# Minibinder substitutions against a DUF4065 domain

The target is a DUF4065 domain-containing protein from Actinomycetaceae.

Target sequence: MANVEDIAGRILERCGRMTTMKLQKLTFYCQAAYLGETGRPLFEGDFQAWVNGPVSPDLFAQHRRKFFINPGELHSRGEGLSDRQRGVVDAVCAKLGELNPNELVEKTHREAPWREARKYCDTETRSTVVIPRDAIEEYYRANPVL

Starting binder: MELRERETIEEFRRILGKDLDWFLEKVERMRRENRDPGEEIRRLARNFIRVQASEIRQFLDYLREQQ

Every structure and binding outcome described here comes from computation, with no experimental measurement.

## Around target Asn102 and Phe67

Step 1 changes binder Val51 to Asn. The valine, in helix 2, rests against target Met21, Asn52, Asn102 and Val105. The modelled interface deteriorates, and the starting design remains the current lead. Asparagine hydrogen-bonds to target Asn102 and Glu106 but gives up the packing on Met21 and Val105, suggesting that nonpolar contact matters more here.

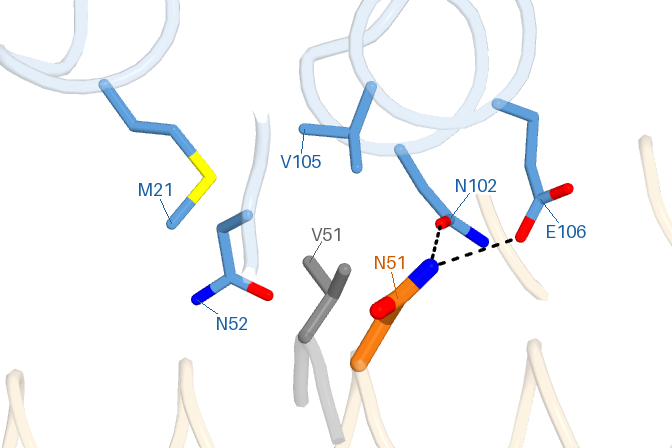
Binder Val51 to Asn beside target Met21, Asn102 and Val105, with the old side chain gray, the new one orange and target residues blue. These views use one predicted model apiece and draw its polar contacts as dashes; a bond that most other predictions lack is treated as absent in the text.

Step 2 substitutes Ile15 to Phe in binder helix 1, where isoleucine touches target Phe68. Computed binding goes up, and the variant becomes the current lead. The ring keeps that contact and also reaches target Thr19, Phe67 and Pro101, so its longer reach may be the benefit.

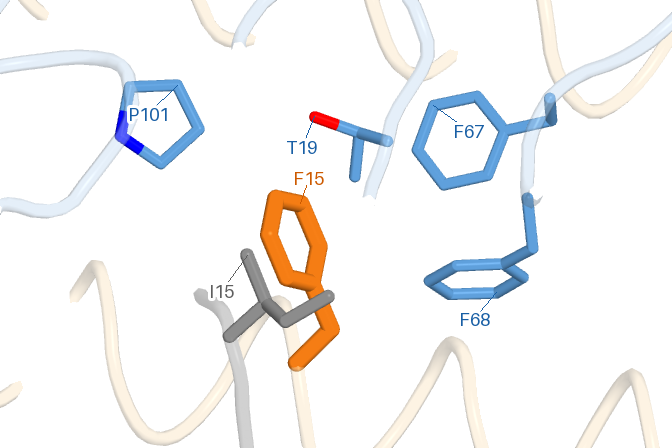
Binder Ile15 to Phe with target Thr19, Phe67, Phe68 and Pro101.

In step 3, the substitution is binder Leu44 to Gln, at a helix 2 position that only grazes target Glu106. Computed binding holds steady, and leucine stays. Glutamine is equally peripheral, which probably explains the tolerance.

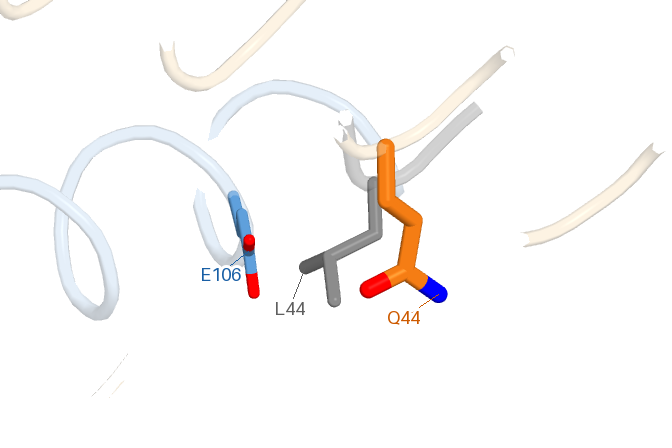
Binder Leu44 to Gln near target Glu106.

Step 4 changes binder Phe48 to Asn, removing a helix 2 ring that lies against target Asn102. This is predicted to impair binding severely and is discarded. The variant has no reliable placement on the target. The large nonpolar ring may support the binder's own helix packing as well as the interface.

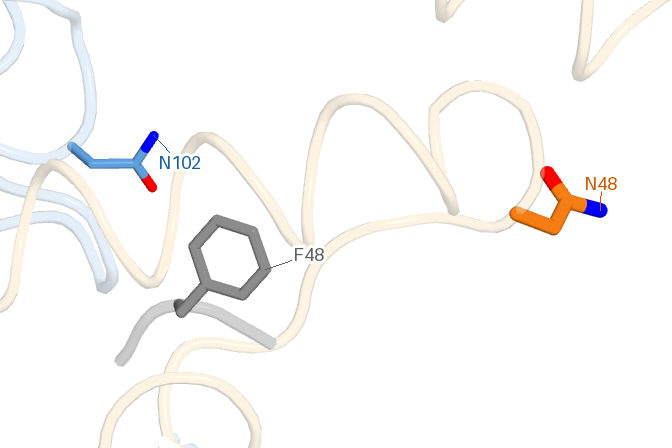
Binder Phe48 to Asn near target Asn102, superimposed on the current lead's pose.

## Across both binder helices

Step 5 combines binder Glu7 to Ala, Gly17 to Ala, Arg50 to Asn and Glu55 to Leu. The first two positions have no consistent target contact. Arg50 touches target Val51, hydrogen-bonds to Asn52 and forms a salt bridge with Glu124, while binder Glu55 lies on target Met21 and Phe67. Computed binding goes down, and the set is dropped. The salt bridge disappears and Leu55 keeps the same neighbours, but no single substitution can be blamed.

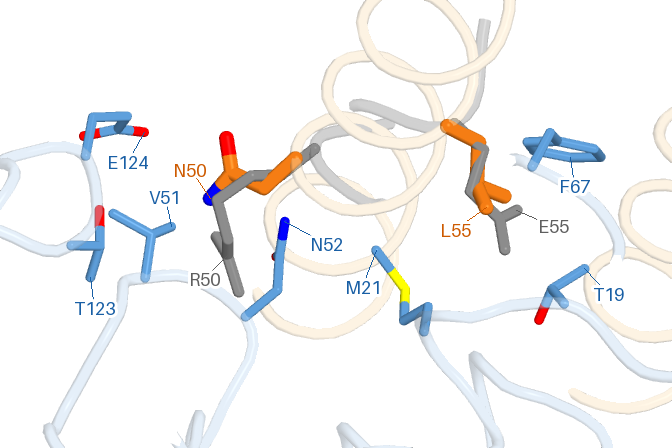
Binder Arg50 to Asn and Glu55 to Leu with target Met21, Asn52, Phe67 and Glu124.

Step 6 makes binder Trp22 to Ser, Phe48 to Thr, Arg50 to Gly and Glu65 to Asp. Trp22 covers target Asn100, Asn102 and Glu103, Glu65 pairs with target Arg65, and the other two have the contacts described above. The modelled interface deteriorates sharply, leaving the current lead in place. No dependable pose emerges. Losing Phe48 could suffice, given step 4, although removing tryptophan and putting glycine in a helix may add to the damage.

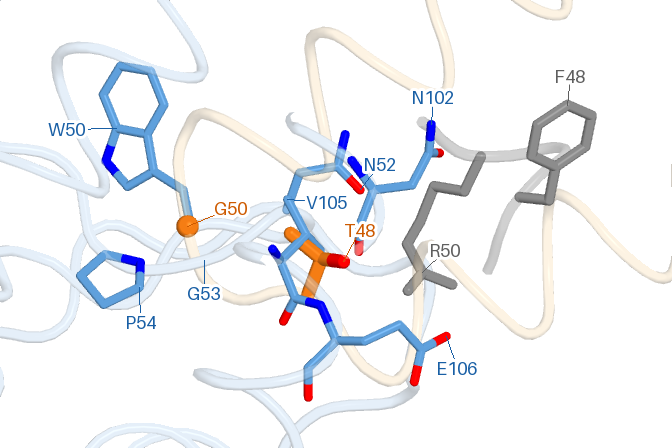
Binder Arg50 to Gly and Phe48 to Thr near target Asn52, Asn102 and Val105, superimposed on the current lead's pose.

Step 7 groups binder Glu11 to Trp, Trp22 to Asn, Arg50 to Leu and Glu55 to Val. Glu11 forms a salt bridge with target Arg17 and touches Phe68, while the others make the contacts already noted. Computed binding goes down steeply, and none is retained. The binder's position becomes uncertain. Loss of the broad Trp22 surface or the Glu11 charge pair is a plausible cause, but neither is isolated.

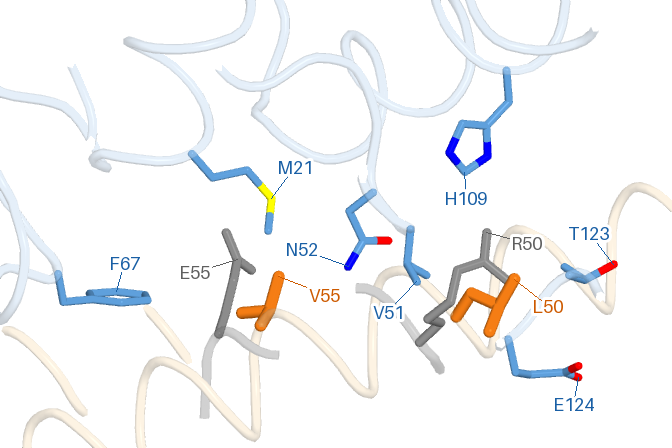
Binder Arg50 to Leu and Glu55 to Val with target Met21, Asn52, Phe67 and Glu124.

## Along the target's Arg65–Phe68 loop

Step 8 changes binder Tyr62 to Trp, late in helix 2, where tyrosine brushes target Arg65, Lys66 and Phe67. The modelled interface is essentially unchanged, so tyrosine stays. Tryptophan meets the same residues just as lightly, and its extra area apparently goes unused.

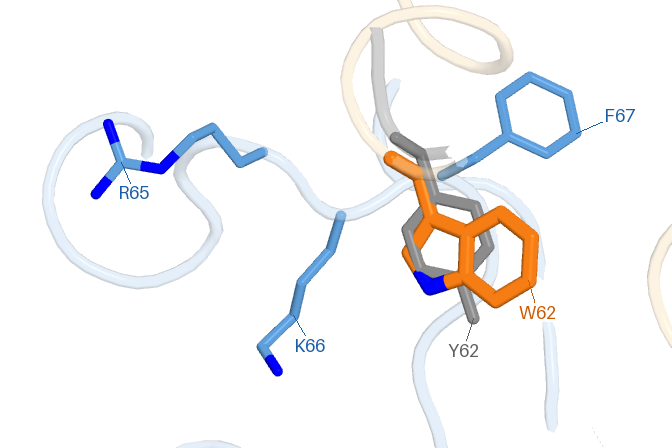
Binder Tyr62 to Trp beside target Arg65, Lys66 and Phe67.

Binder Glu65 to Gln, in step 9, neutralizes the partner of target Arg65. Computed binding barely moves, and the current lead stands. Glutamine still touches the arginine without the salt bridge, suggesting that this charge pair near the binder's end contributes little.

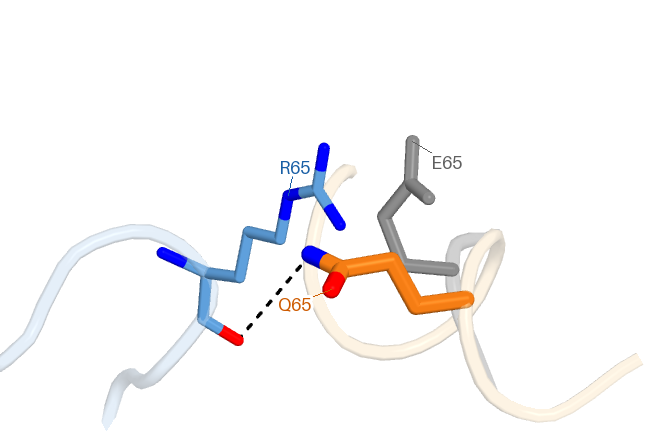
Binder Glu65 to Gln with target Arg65.

Step 10 substitutes binder Thr8 to Glu in helix 1. In the current lead, this threonine has no lasting target contact. The substitution is predicted to improve binding and is carried forward. Glutamate also makes no steady contact, so the contacts do not explain the gain. Better helix stability or longer-range electrostatics are possibilities.

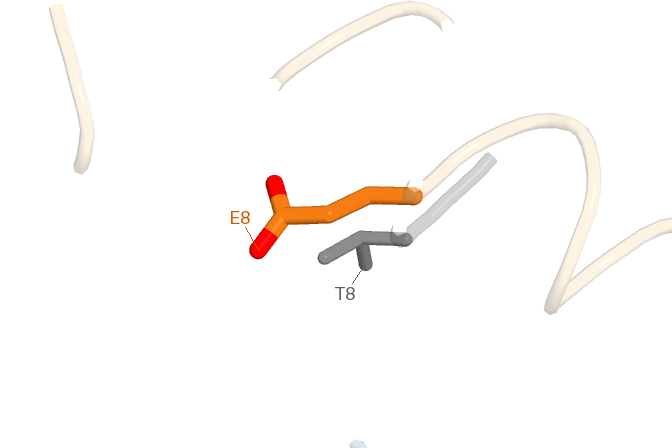
Binder Thr8 to Glu, with no target residue close enough to draw.

Step 11 combines binder Glu11 to Lys, Phe12 to Met, Phe15 to Gly and Arg46 to Met. Glu11 pairs with target Arg17, both phenylalanines touch target Phe67, and Arg46 has no regular partner on the target. A large drop in computed binding follows, and the set is rejected. No trustworthy pose is obtained. Placing lysine near Arg17 while stripping away helix 1 packing is a likely explanation, though the individual effects are unresolved.

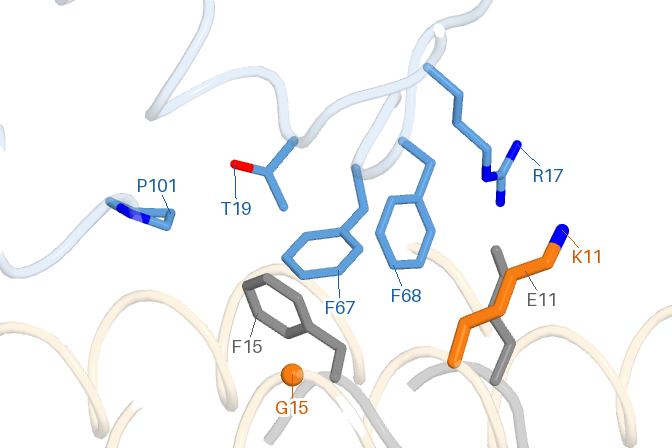
Binder Glu11 to Lys and Phe15 to Gly with target Arg17, Thr19, Phe67 and Phe68.

## The face of binder helix 2

Step 12 makes binder Arg50 to Leu alone. Here the arginine touches target Val51 and hydrogen-bonds to Asn52 and His109. Computed binding stays level, and arginine is kept. Leucine lies against target Val51, Thr123 and Glu124, with a backbone hydrogen bond to Asn52. The positive charge therefore seems dispensable, and this substitution alone is unlikely to explain step 7.

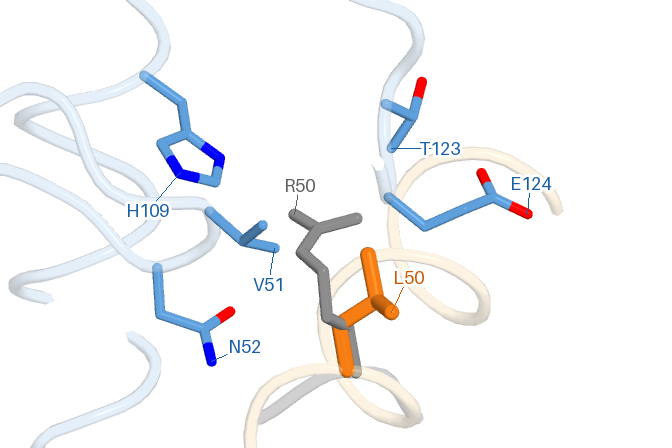
Binder Arg50 to Leu with target Val51, Asn52, His109, Thr123 and Glu124.

Step 13 changes binder Asn47 to Tyr, where asparagine just reaches target His109. The modelled interface deteriorates greatly, and the variant is set aside. Tyrosine packs against target Val105, Glu106 and His109 and hydrogen-bonds to the backbone at Asn102 and Glu106, yet binder Trp22, Phe48 and Arg50 each lose contact elsewhere. Accommodating the hydroxyl may displace the binder.

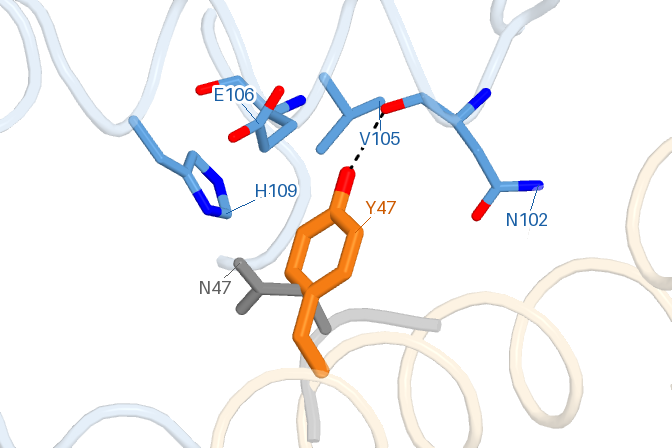
Binder Asn47 to Tyr with target Asn102, Val105, Glu106 and His109.

In step 14, binder Phe59 to Val shrinks a side chain resting on target Phe67. The substitution is predicted to impair binding and is not kept. Valine still touches Phe67, but probably covers it less fully than an aromatic ring does.

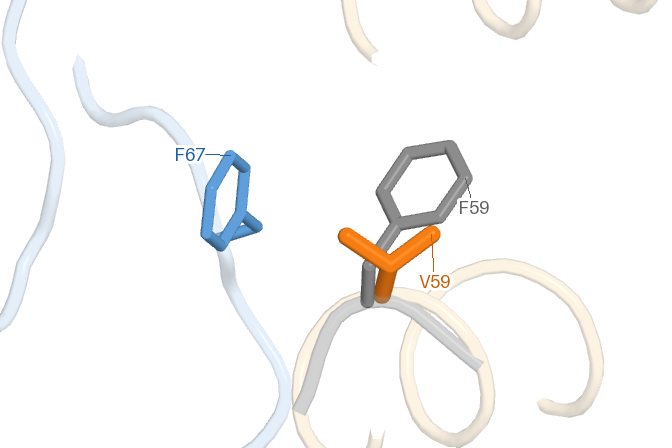
Binder Phe59 to Val against target Phe67.

## The target's Pro101–His109 helix and adjacent loops

Step 15 combines binder Asp19 to Asn, Asn47 to Phe, Val51 to Leu and Glu65 to Ser. Asp19 hydrogen-bonds to target Asn102, Asn47 skims His109, binder Val51 contacts Met21, Asn102 and Val105, and Glu65 pairs with Arg65. The modelled interface improves, making this variant the current lead.

Asn19 now hydrogen-bonds to target Asn100 as well as Asn102, Leu51 extends to target Asn52, and Ser65 scarcely reaches Arg65. Phe47 occupies the same target patch as tyrosine did, without a hydroxyl to accommodate. Binder Lys26 also gains a salt bridge to target Glu103. Fuller nonpolar packing may help, but the gain belongs to the whole set.

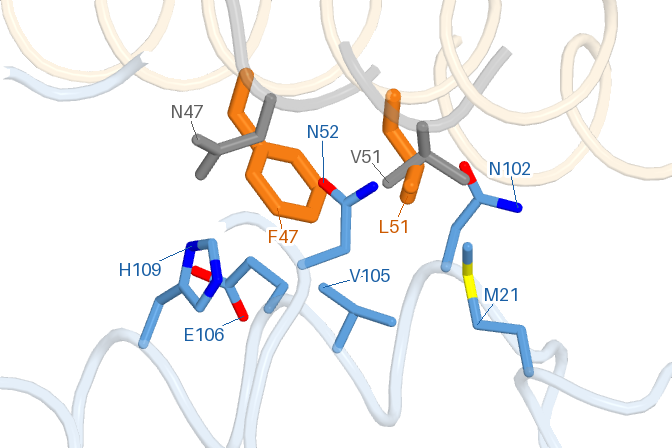
Binder Val51 to Leu and Asn47 to Phe with target Met21, Asn52, Val105, Glu106 and His109.

Step 16 changes binder Phe15 to Gln, replacing a ring that now touches target Thr19, Phe67 and Pro101. Computed binding is about the same, and phenylalanine remains. Glutamine retains only the Thr19 contact. In this background, reaching Thr19 may matter more than aromatic character.

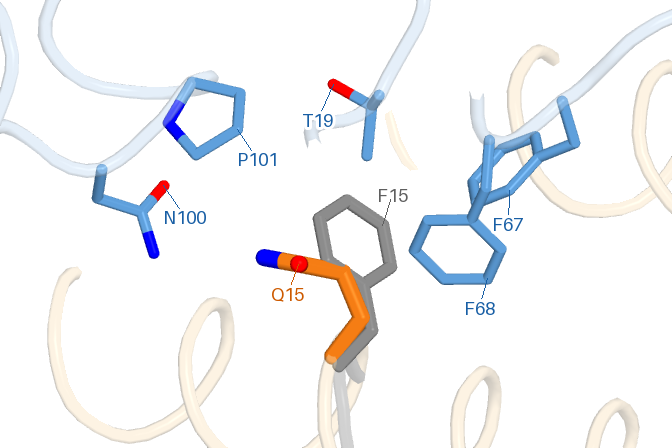
Binder Phe15 to Gln with target Thr19, Phe67 and Pro101.

## What the target favors

The best design is the step 15 variant, carrying Thr8 to Glu, Ile15 to Phe, Asp19 to Asn, Asn47 to Phe, Val51 to Leu and Glu65 to Ser. Its predicted binding is far better than that of the starting design, and its interface is modelled with confidence.

Final binder: MELREREEIEEFRRFLGKNLDWFLEKVERMRRENRDPGEEIRRLARFFIRLQASEIRQFLDYLRSQQ

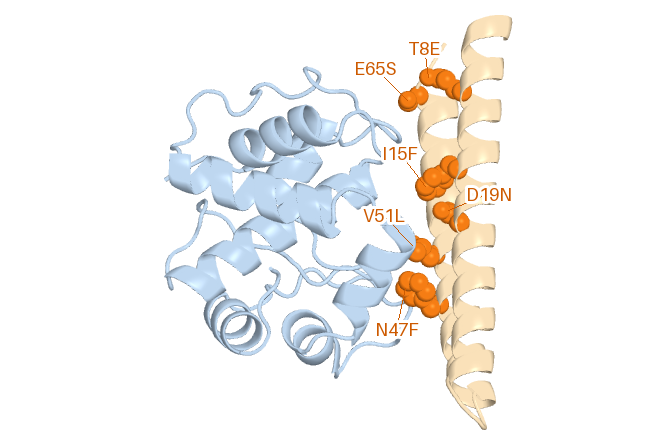
The whole final complex, with the target pale blue, the binder pale orange and side chains that differ from the start as orange spheres.

The predictions favor a nonpolar face on binder helix 2, with an aliphatic residue at 51 against target Met21 and Val105 and an aromatic ring at 59 against target Phe67. They also favor keeping binder Phe48, perhaps for structural support, since it has no steady target contact in the final model. Binder Phe47 suits the target's Val105–His109 patch, although it appears only in combination.

On helix 1, the predictions favor glutamate at 8 and a long side chain at 15 that reaches target Thr19. The best model also has binder Glu11 paired with target Arg17, and binder Asn19 and Trp22 against target Asn100 and Asn102, none tested singly. Binder positions 44, 50, 62 and 65 tolerate the single substitutions tried. The choices to avoid are asparagine at 48 or 51, valine at 59 and tyrosine at 47. At 47 and 51, new hydrogen bonds do not by themselves raise computed binding.